User: The target is a right-handed beta helix domain-containing protein from a Marinimicrobia bacterium, possibly just one domain of it. The binder is a 64-residue minibinder.

Target sequence: MKLFTLSFISAIYLSLAEGITLQSVFDAAEPENGYDKYLVLEQNMIYTGEVGVYEGSVFIEGNGAIVDLNEGLGIWVYAEEAYPANLDIEFVTIINGGYNALTFNGTATGNISNCNFISNLFGIQIMDYVNISVKNCNFIDNSQYGIAVRGTTATLDEINHSNFWENGLGCGGYNENC

Starting binder: KILSDDELNKVLYERALDAAQDLFNAAIRMLARSTSEEEKEEAFEDLGDVRDLFRDIREYFANN

Predicted structure:
Amino acid sequence: MKLFTLSFISAIYLSLAEGITLQSVFDAAEPENGYDKYLVLEQNMIYTGEVGVYEGSVFIEGNGAIVDLNEGLGIWVYAEEAYPANLDIEFVTIINGGYNALTFNGTATGNISNCNFISNLFGIQIMDYVNISVKNCNFIDNSQYGIAVRGTTATLDEINHSNFWENGLGCGGYNENC
Amino acid sequence: KILSDDELNKVLYERALDAAQDLFNAAIRMLARSTSEEEKEEAFEDLGDVRDLFRDIREYFANN
Repeated sequence: MKLFTLSFISAIYLSLAEGITLQSVFDAAEPENGYDKYLVLEQNMIYTGEVGVYEGSVFIEGNGAIVDLNEGLGIWVYAEEAYPANLDIEFVTIINGGYNALTFNGTATGNISNCNFISNLFGIQIMDYVNISVKNCNFIDNSQYGIAVRGTTATLDEINHSNFWENGLGCGGYNENC
Repeated sequence: KILSDDELNKVLYERALDAAQDLFNAAIRMLARSTSEEEKEEAFEDLGDVRDLFRDIREYFANN
């Protein structure tokens, strides 16, 4: 009895300790509102892990949820002309990234609004021929830049109503809107 | 000009991060362009190695 009960409790504990992965929400997400994958997060939930987007359009409705990257690679979007990719994301707090909380690479696009990026290596990094917009976001205590631009060809179409506080190298090497 | 120890560490840290980022970019490009399960598996292994590399770089320079 006790040995069997302890084994059962241990299995439940391990499942709860792993939490809900962002990848599992991504895998289960269905098309909606013109997106190929429409993710809906729950306000009182902490999601873990990384997600890569390398084709199609994705929306993340964060609803005030937290994504804890646990020093992982973050959410990344890679696009090429043959395989366009887009991420629109709102109302999420992303923390503890070992790299960027968000990465946009190739020809990726995205709209980032009403998000918080806290205690990552970088908040957002863009490179190549990426085009994104950032509105109503906070970048706090990231150990490098809040927003970083690698190279000279990526563009921030818009950045406004955003705050930068205690980022290690400052708001970013991208522009002076801090 | 001779760099101070702090200036040298900053340059080395930035170069280490740049190298890790190049490996990240190569891995995600391989994944997106993969045409076989073998290529996909290799890309995922490379992403795992890059995750470990970023952690190792941060830990090395934090203990400097």

What is the site like?

Expert: The target's strands present Trp76, Tyr78, Asn105 and Arg150. Its loops add Tyr54, Leu73, Tyr99, Leu121 and Phe122, along with the acidic Glu50, Glu71 and Glu80. The binder lays two helices across this surface. All structures and outcomes here come from structure prediction, and no binding has been measured.

User: What is the expected binding outcome of I28F+R29F?

Expert: Probably greatly diminished binding. In the starting binder, Ile28 rests against the target's Trp76, Tyr78 and Asn105, while Arg29 hydrogen-bonds to its Tyr78. The variant cannot be placed reliably. Phenylalanine cannot make that bond, and adjacent rings may crowd the site. The starting design stays.

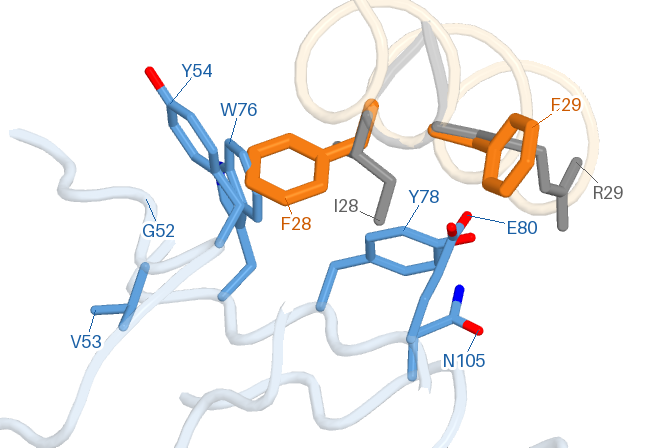
I28F+R29F laid onto the earlier pose near the target's Trp76, Tyr78 and Asn105, with old side chains gray, new ones orange and target residues blue. These views use one predicted model apiece and draw its polar contacts as dashes; only those that persist from model to model count as bonds in the text.

User: Is I28Q+R29K worth pursuing for binding?

Expert: Yes, it is predicted to bind better and becomes the best design so far. The binder's Gln28 keeps contact with the target's Trp76 and Tyr78 and adds a hydrogen bond to its Asn105. The binder's Lys29 still lies against that tyrosine, without arginine's hydrogen bond. Pairing an amide with an amide may help, though neither mutation is tested alone.

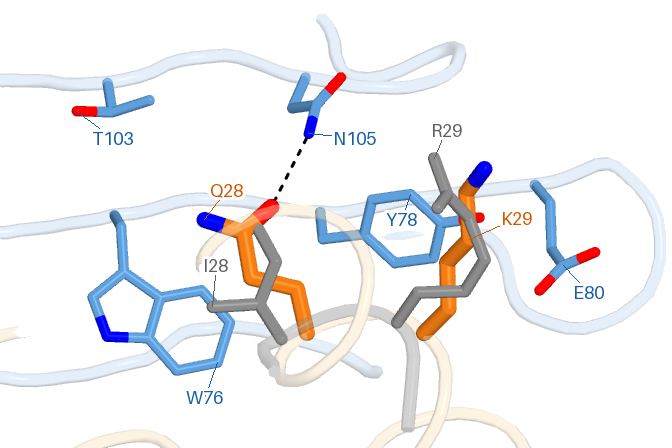
I28Q+R29K beside the target's Trp76, Tyr78 and Asn105.

User: Give a verdict on A32P+L47I: tighter, looser or the same?

Expert: Looser, by prediction, so neither is kept. The binder's Pro32 reaches the target's Tyr54 and Tyr83 as well as the Tyr78 that alanine touches, but proline tends to strain a helix. On the binder's second helix, Ile47 keeps the target's Trp76 and loses its Leu73. Either change could outweigh the added contact.

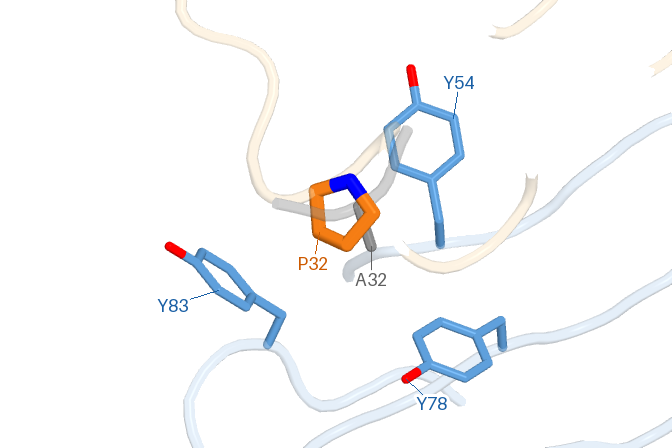
A32P among the target's Tyr54, Tyr78 and Tyr83.

User: True or false: relative to the best design so far, D22Y+F24Y+Q28M would favor binding.

Expert: False; it is predicted to disfavor binding strongly. Replacing the binder's Asp22 removes a salt bridge to the target's Arg150. The binder's Met28 retains only the target's Trp76, giving up Tyr78 and the Asn105 hydrogen bond. Tyrosine at binder position 24 keeps phenylalanine's contacts and adds the target's Thr103, so the lost polar pairings are the more visible suspects.

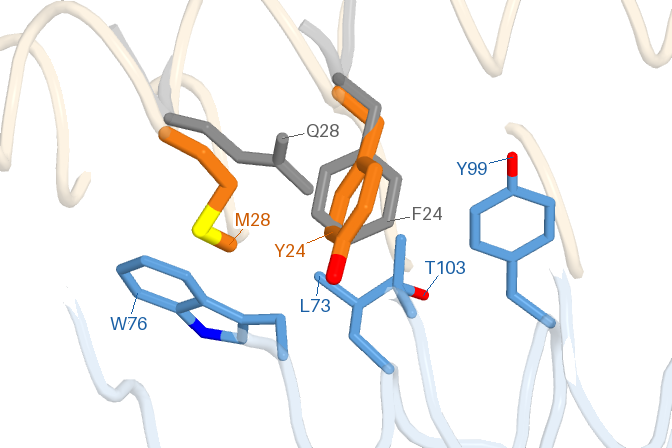
F24Y+Q28M near the target's Leu73, Trp76, Tyr99 and Thr103, with the old binder laid onto the new pose.

User: What should we expect from F24Y+L31I+F54Q?

Expert: Probably much weaker binding, and no dependable pose emerges. The binder's Phe24 and Phe54 both cover the target's Leu73 and Tyr99, while its Leu31 meets the target's Tyr54 and Trp76. Adding a hydroxyl and swapping a ring for an amide may leave this hydrophobic patch poorly matched.

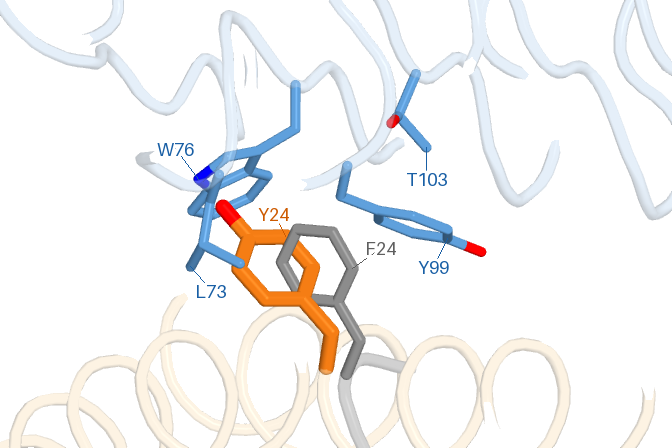
F24Y laid onto the earlier pose by the target's Leu73, Trp76, Tyr99 and Thr103.

User: Is L17A+L31F+R33E worth pursuing?

Expert: No, it is predicted to bind far worse, with its placement uncertain. Alanine is probably too short to replace the binder's Leu17 against the target's Leu121 and Phe122, and phenylalanine adds bulk at binder position 31. The binder's Arg33 forms a salt bridge with the target's Glu80, which a glutamate would tend to repel.

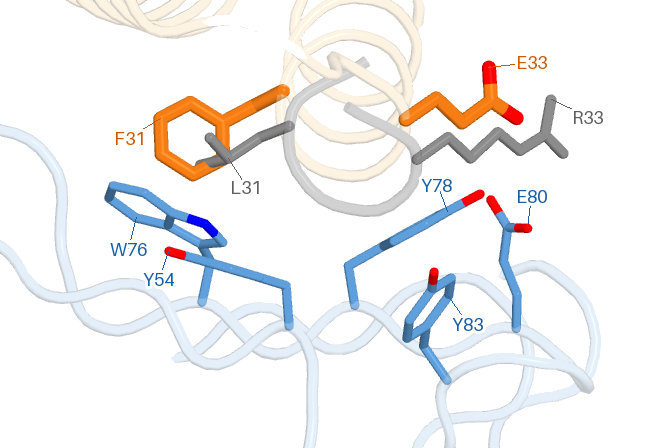
R33E+L31F near the target's Tyr54, Trp76, Glu80 and Tyr83.

User: Tighter, looser or the same for D18E+Q28I+R51K?

Expert: Looser, in the prediction. The binder's Asp18 makes a salt bridge and a backbone hydrogen bond with the target's Arg150, which the longer glutamate only grazes. Restoring the binder's Ile28 gives up the hydrogen bond to the target's Asn105. The binder's Lys51 preserves arginine's salt bridge to the target's Glu50, so the first two mutations seem likelier causes.

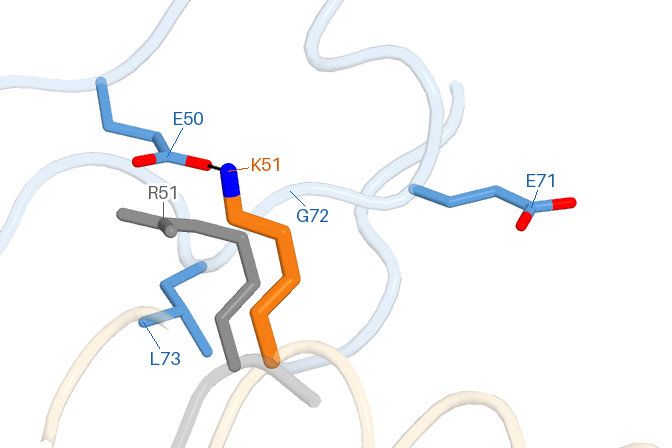
R51K beside the target's Glu50, Glu71, Gly72 and Leu73.

User: True or false: E14M+A32V would favor binding.

Expert: False; predicted binding is about the same, and the pair is not adopted. The binder's Glu14 only brushes the target's Leu169, whereas methionine settles against its Phe122. The binder's Val32 adds contact with the target's Tyr54 and Tyr83, while the binder's Arg33 loses Tyr83. These changes may offset one another, or each may matter little.

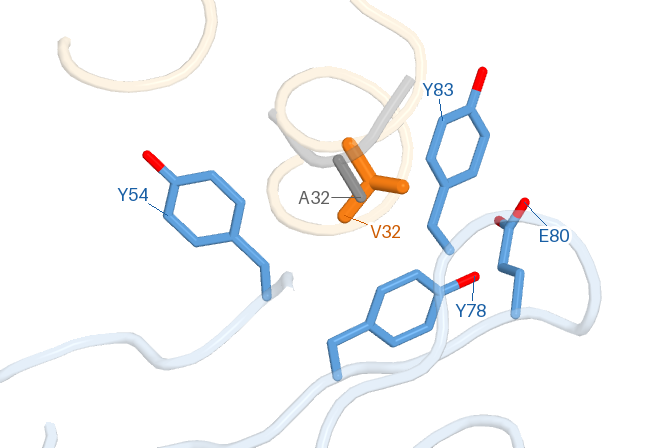
A32V near the target's Tyr54, Tyr78, Glu80 and Tyr83.

User: What is the expected outcome of Q21E+R33M?

Expert: Probably sharply diminished binding. The binder's Gln21 hydrogen-bonds to the target's Tyr99 and touches its Met127. Glutamate loses both interactions and forms a salt bridge with the target's Arg150, but the binder's Asp22 loses its own, suggesting that the acids compete. The binder's uncharged Met33 also gives up the bridge to the target's Glu80.

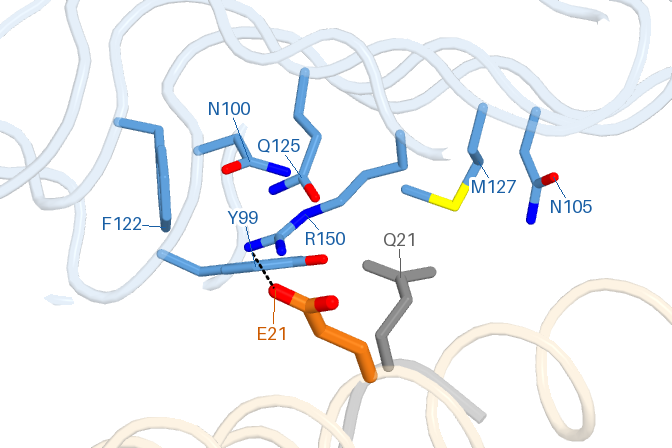
Q21E near the target's Tyr99, Met127 and Arg150.

User: Is D22E+L31Y+R51K worth pursuing for binding?

Expert: No, it is predicted to bind much worse. The binder's Glu22 and Lys51 keep the salt bridges to the target's Arg150 and Glu50, and its Tyr31 still meets the target's Tyr54 and Trp76. Nearby, the binder's Gln28 loses the target's Tyr78 and its Leu47 loses the target's Trp76. The larger ring may nudge its neighbors, but the contacts do not fully explain so large a drop.

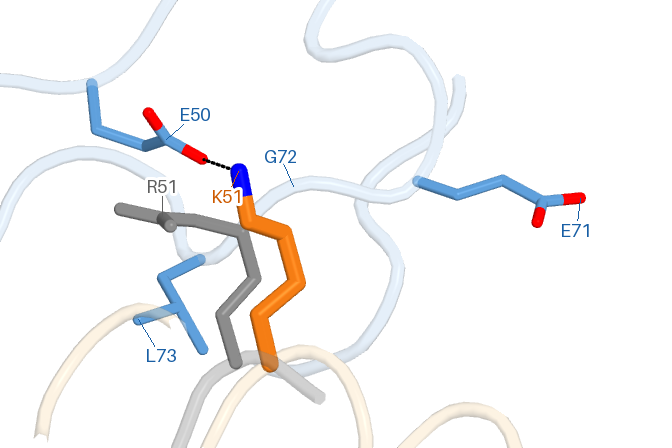
R51K in this design, with the target's Glu50, Glu71, Gly72 and Leu73.

User: Give a verdict on R51T+F54W.

Expert: Much looser, as modelled, with no trustworthy placement. Threonine lacks the reach and charge with which the binder's Arg51 engages the target's Glu50. Tryptophan may also be too large for the space the binder's Phe54 fills against the target's Leu73 and Tyr99.

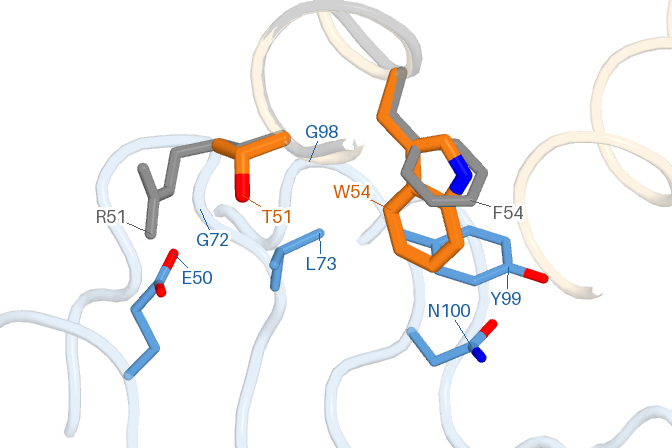
R51T+F54W laid onto the earlier pose near the target's Glu50, Leu73 and Tyr99.

User: True or false: Y13Q+D22M+L31W would favor binding.

Expert: False; it is expected to disfavor binding heavily, and the pose is unresolved. The binder's Tyr13 has only glancing contact with the target's Leu121 and Gln144. Likelier causes are the loss of the binder's Asp22, which pairs with the target's Arg150, and a bulky tryptophan where its Leu31 fits against the target's Tyr54 and Trp76.

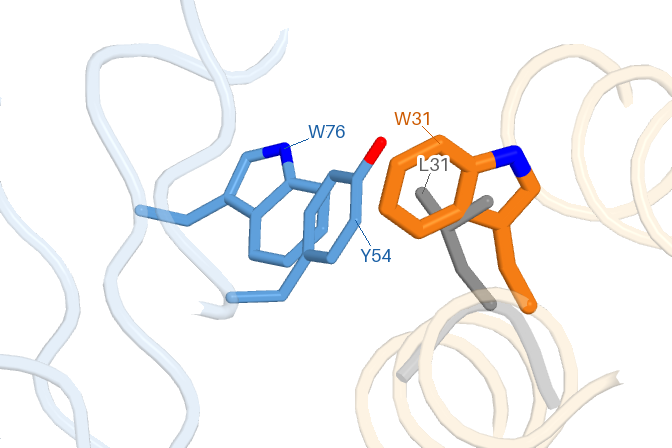
L31W laid onto the earlier pose beside the target's Tyr54 and Trp76.

User: What is the expected binding outcome of K10A+E14M+N25T?

Expert: Probably improved binding, making this the best design so far. Binder position 10 has no stable contact as lysine or alanine. The binder's Met14 again finds the target's Phe122, and its Thr25 keeps asparagine's hydrogen bond to the target's Asn105. The new hydrophobic contact may help, but it also appears in E14M+A32V without a predicted gain, so no single mutation earns the credit.

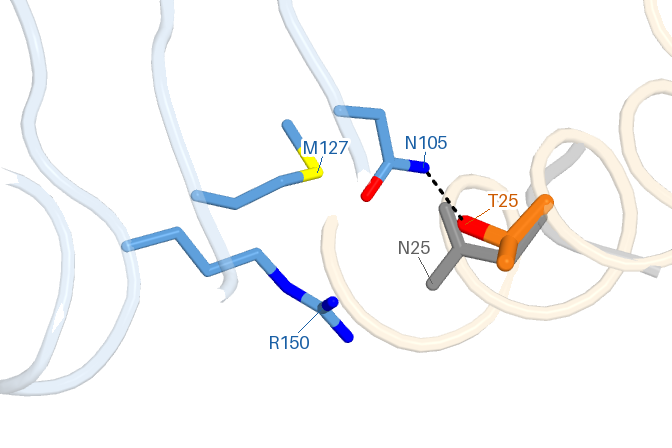
N25T near the target's Asn105, Met127 and Arg150.

User: Is Q28Y+L31W worth pursuing?

Expert: No, predicted binding is far worse. The binder's Tyr28 reaches the target's Gly52 and Tyr54 and hydrogen-bonds to its Val53 backbone, but leaves Trp76 and Asn105. The binder's Trp31 also loses the target's Trp76, and its Phe24 loses the target's Tyr99. The larger rings seem to disturb the fit along the first helix.

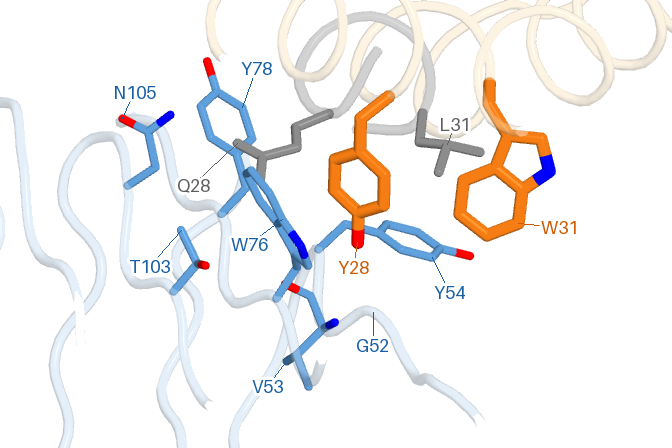
Q28Y+L31W near the target's Val53, Tyr54, Trp76, Tyr78 and Asn105.

User: Tighter, looser or the same for L47K+R58F?

Expert: Much looser, by prediction, and the binder shifts position. Its Leu47 lies against the target's Leu73 and Trp76, whereas lysine only skims the target's Glu50. Phenylalanine at binder position 58 touches the target's Gly98, Tyr99 and Leu121, but cannot make arginine's salt bridge to Glu71 or its hydrogen bond to the Gly98 backbone. Both mutations plausibly loosen the second helix's hold.

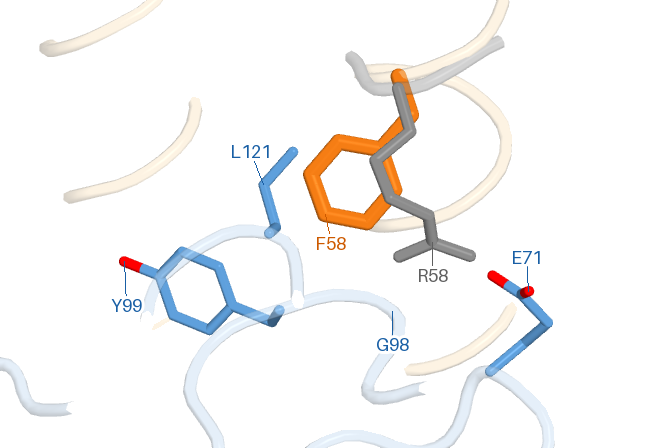
R58F beside the target's Glu71, Gly98, Tyr99 and Leu121.

User: Which design comes out best overall?

Expert: The one carrying K10A+E14M+N25T+I28Q+R29K. It is predicted to bind better than the start, with a confidently modelled interface.

Final binder: KILSDDELNAVLYMRALDAAQDLFTAAQKMLARSTSEEEKEEAFEDLGDVRDLFRDIREYFANN

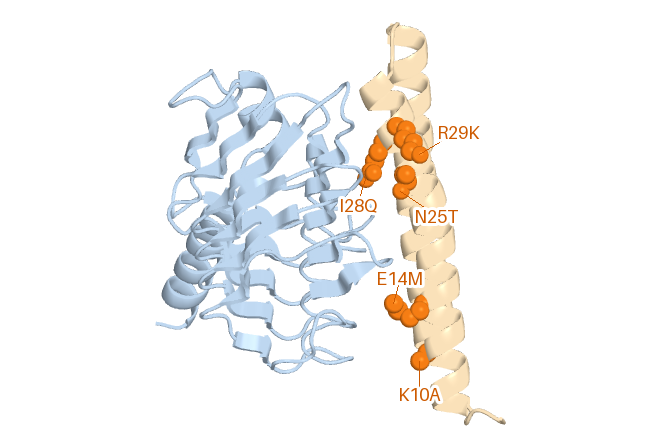
The whole final complex, with the target pale blue, the binder pale orange and the side chains that differ from the start as orange spheres.

User: What does this target want from a binder?

Expert: The predictions favor a hydrophobic center of moderately sized side chains. The binder's Phe24, Leu31, Leu47 and Phe54 cover the target's Tyr54, Leu73, Trp76 and Tyr99, while its Leu17 and Met14 meet the target's Phe122. Neutral polar groups suit the adjoining surface, with the binder's Thr25 and Gln28 bonding to the target's Asn105 and its Gln21 to the target's Tyr99.

Around these, the predictions favor complementary charges: aspartates at binder positions 18 and 22 for the target's Arg150, and arginines at 33, 51 and 58 for its Glu80, Glu50 and Glu71.

They argue against aromatic rings at binder positions 28 and 31, proline in the helix, and losing those salt bridges or the hydrophobic cover. Because the mutations all come in combinations, each single-position preference remains an inference.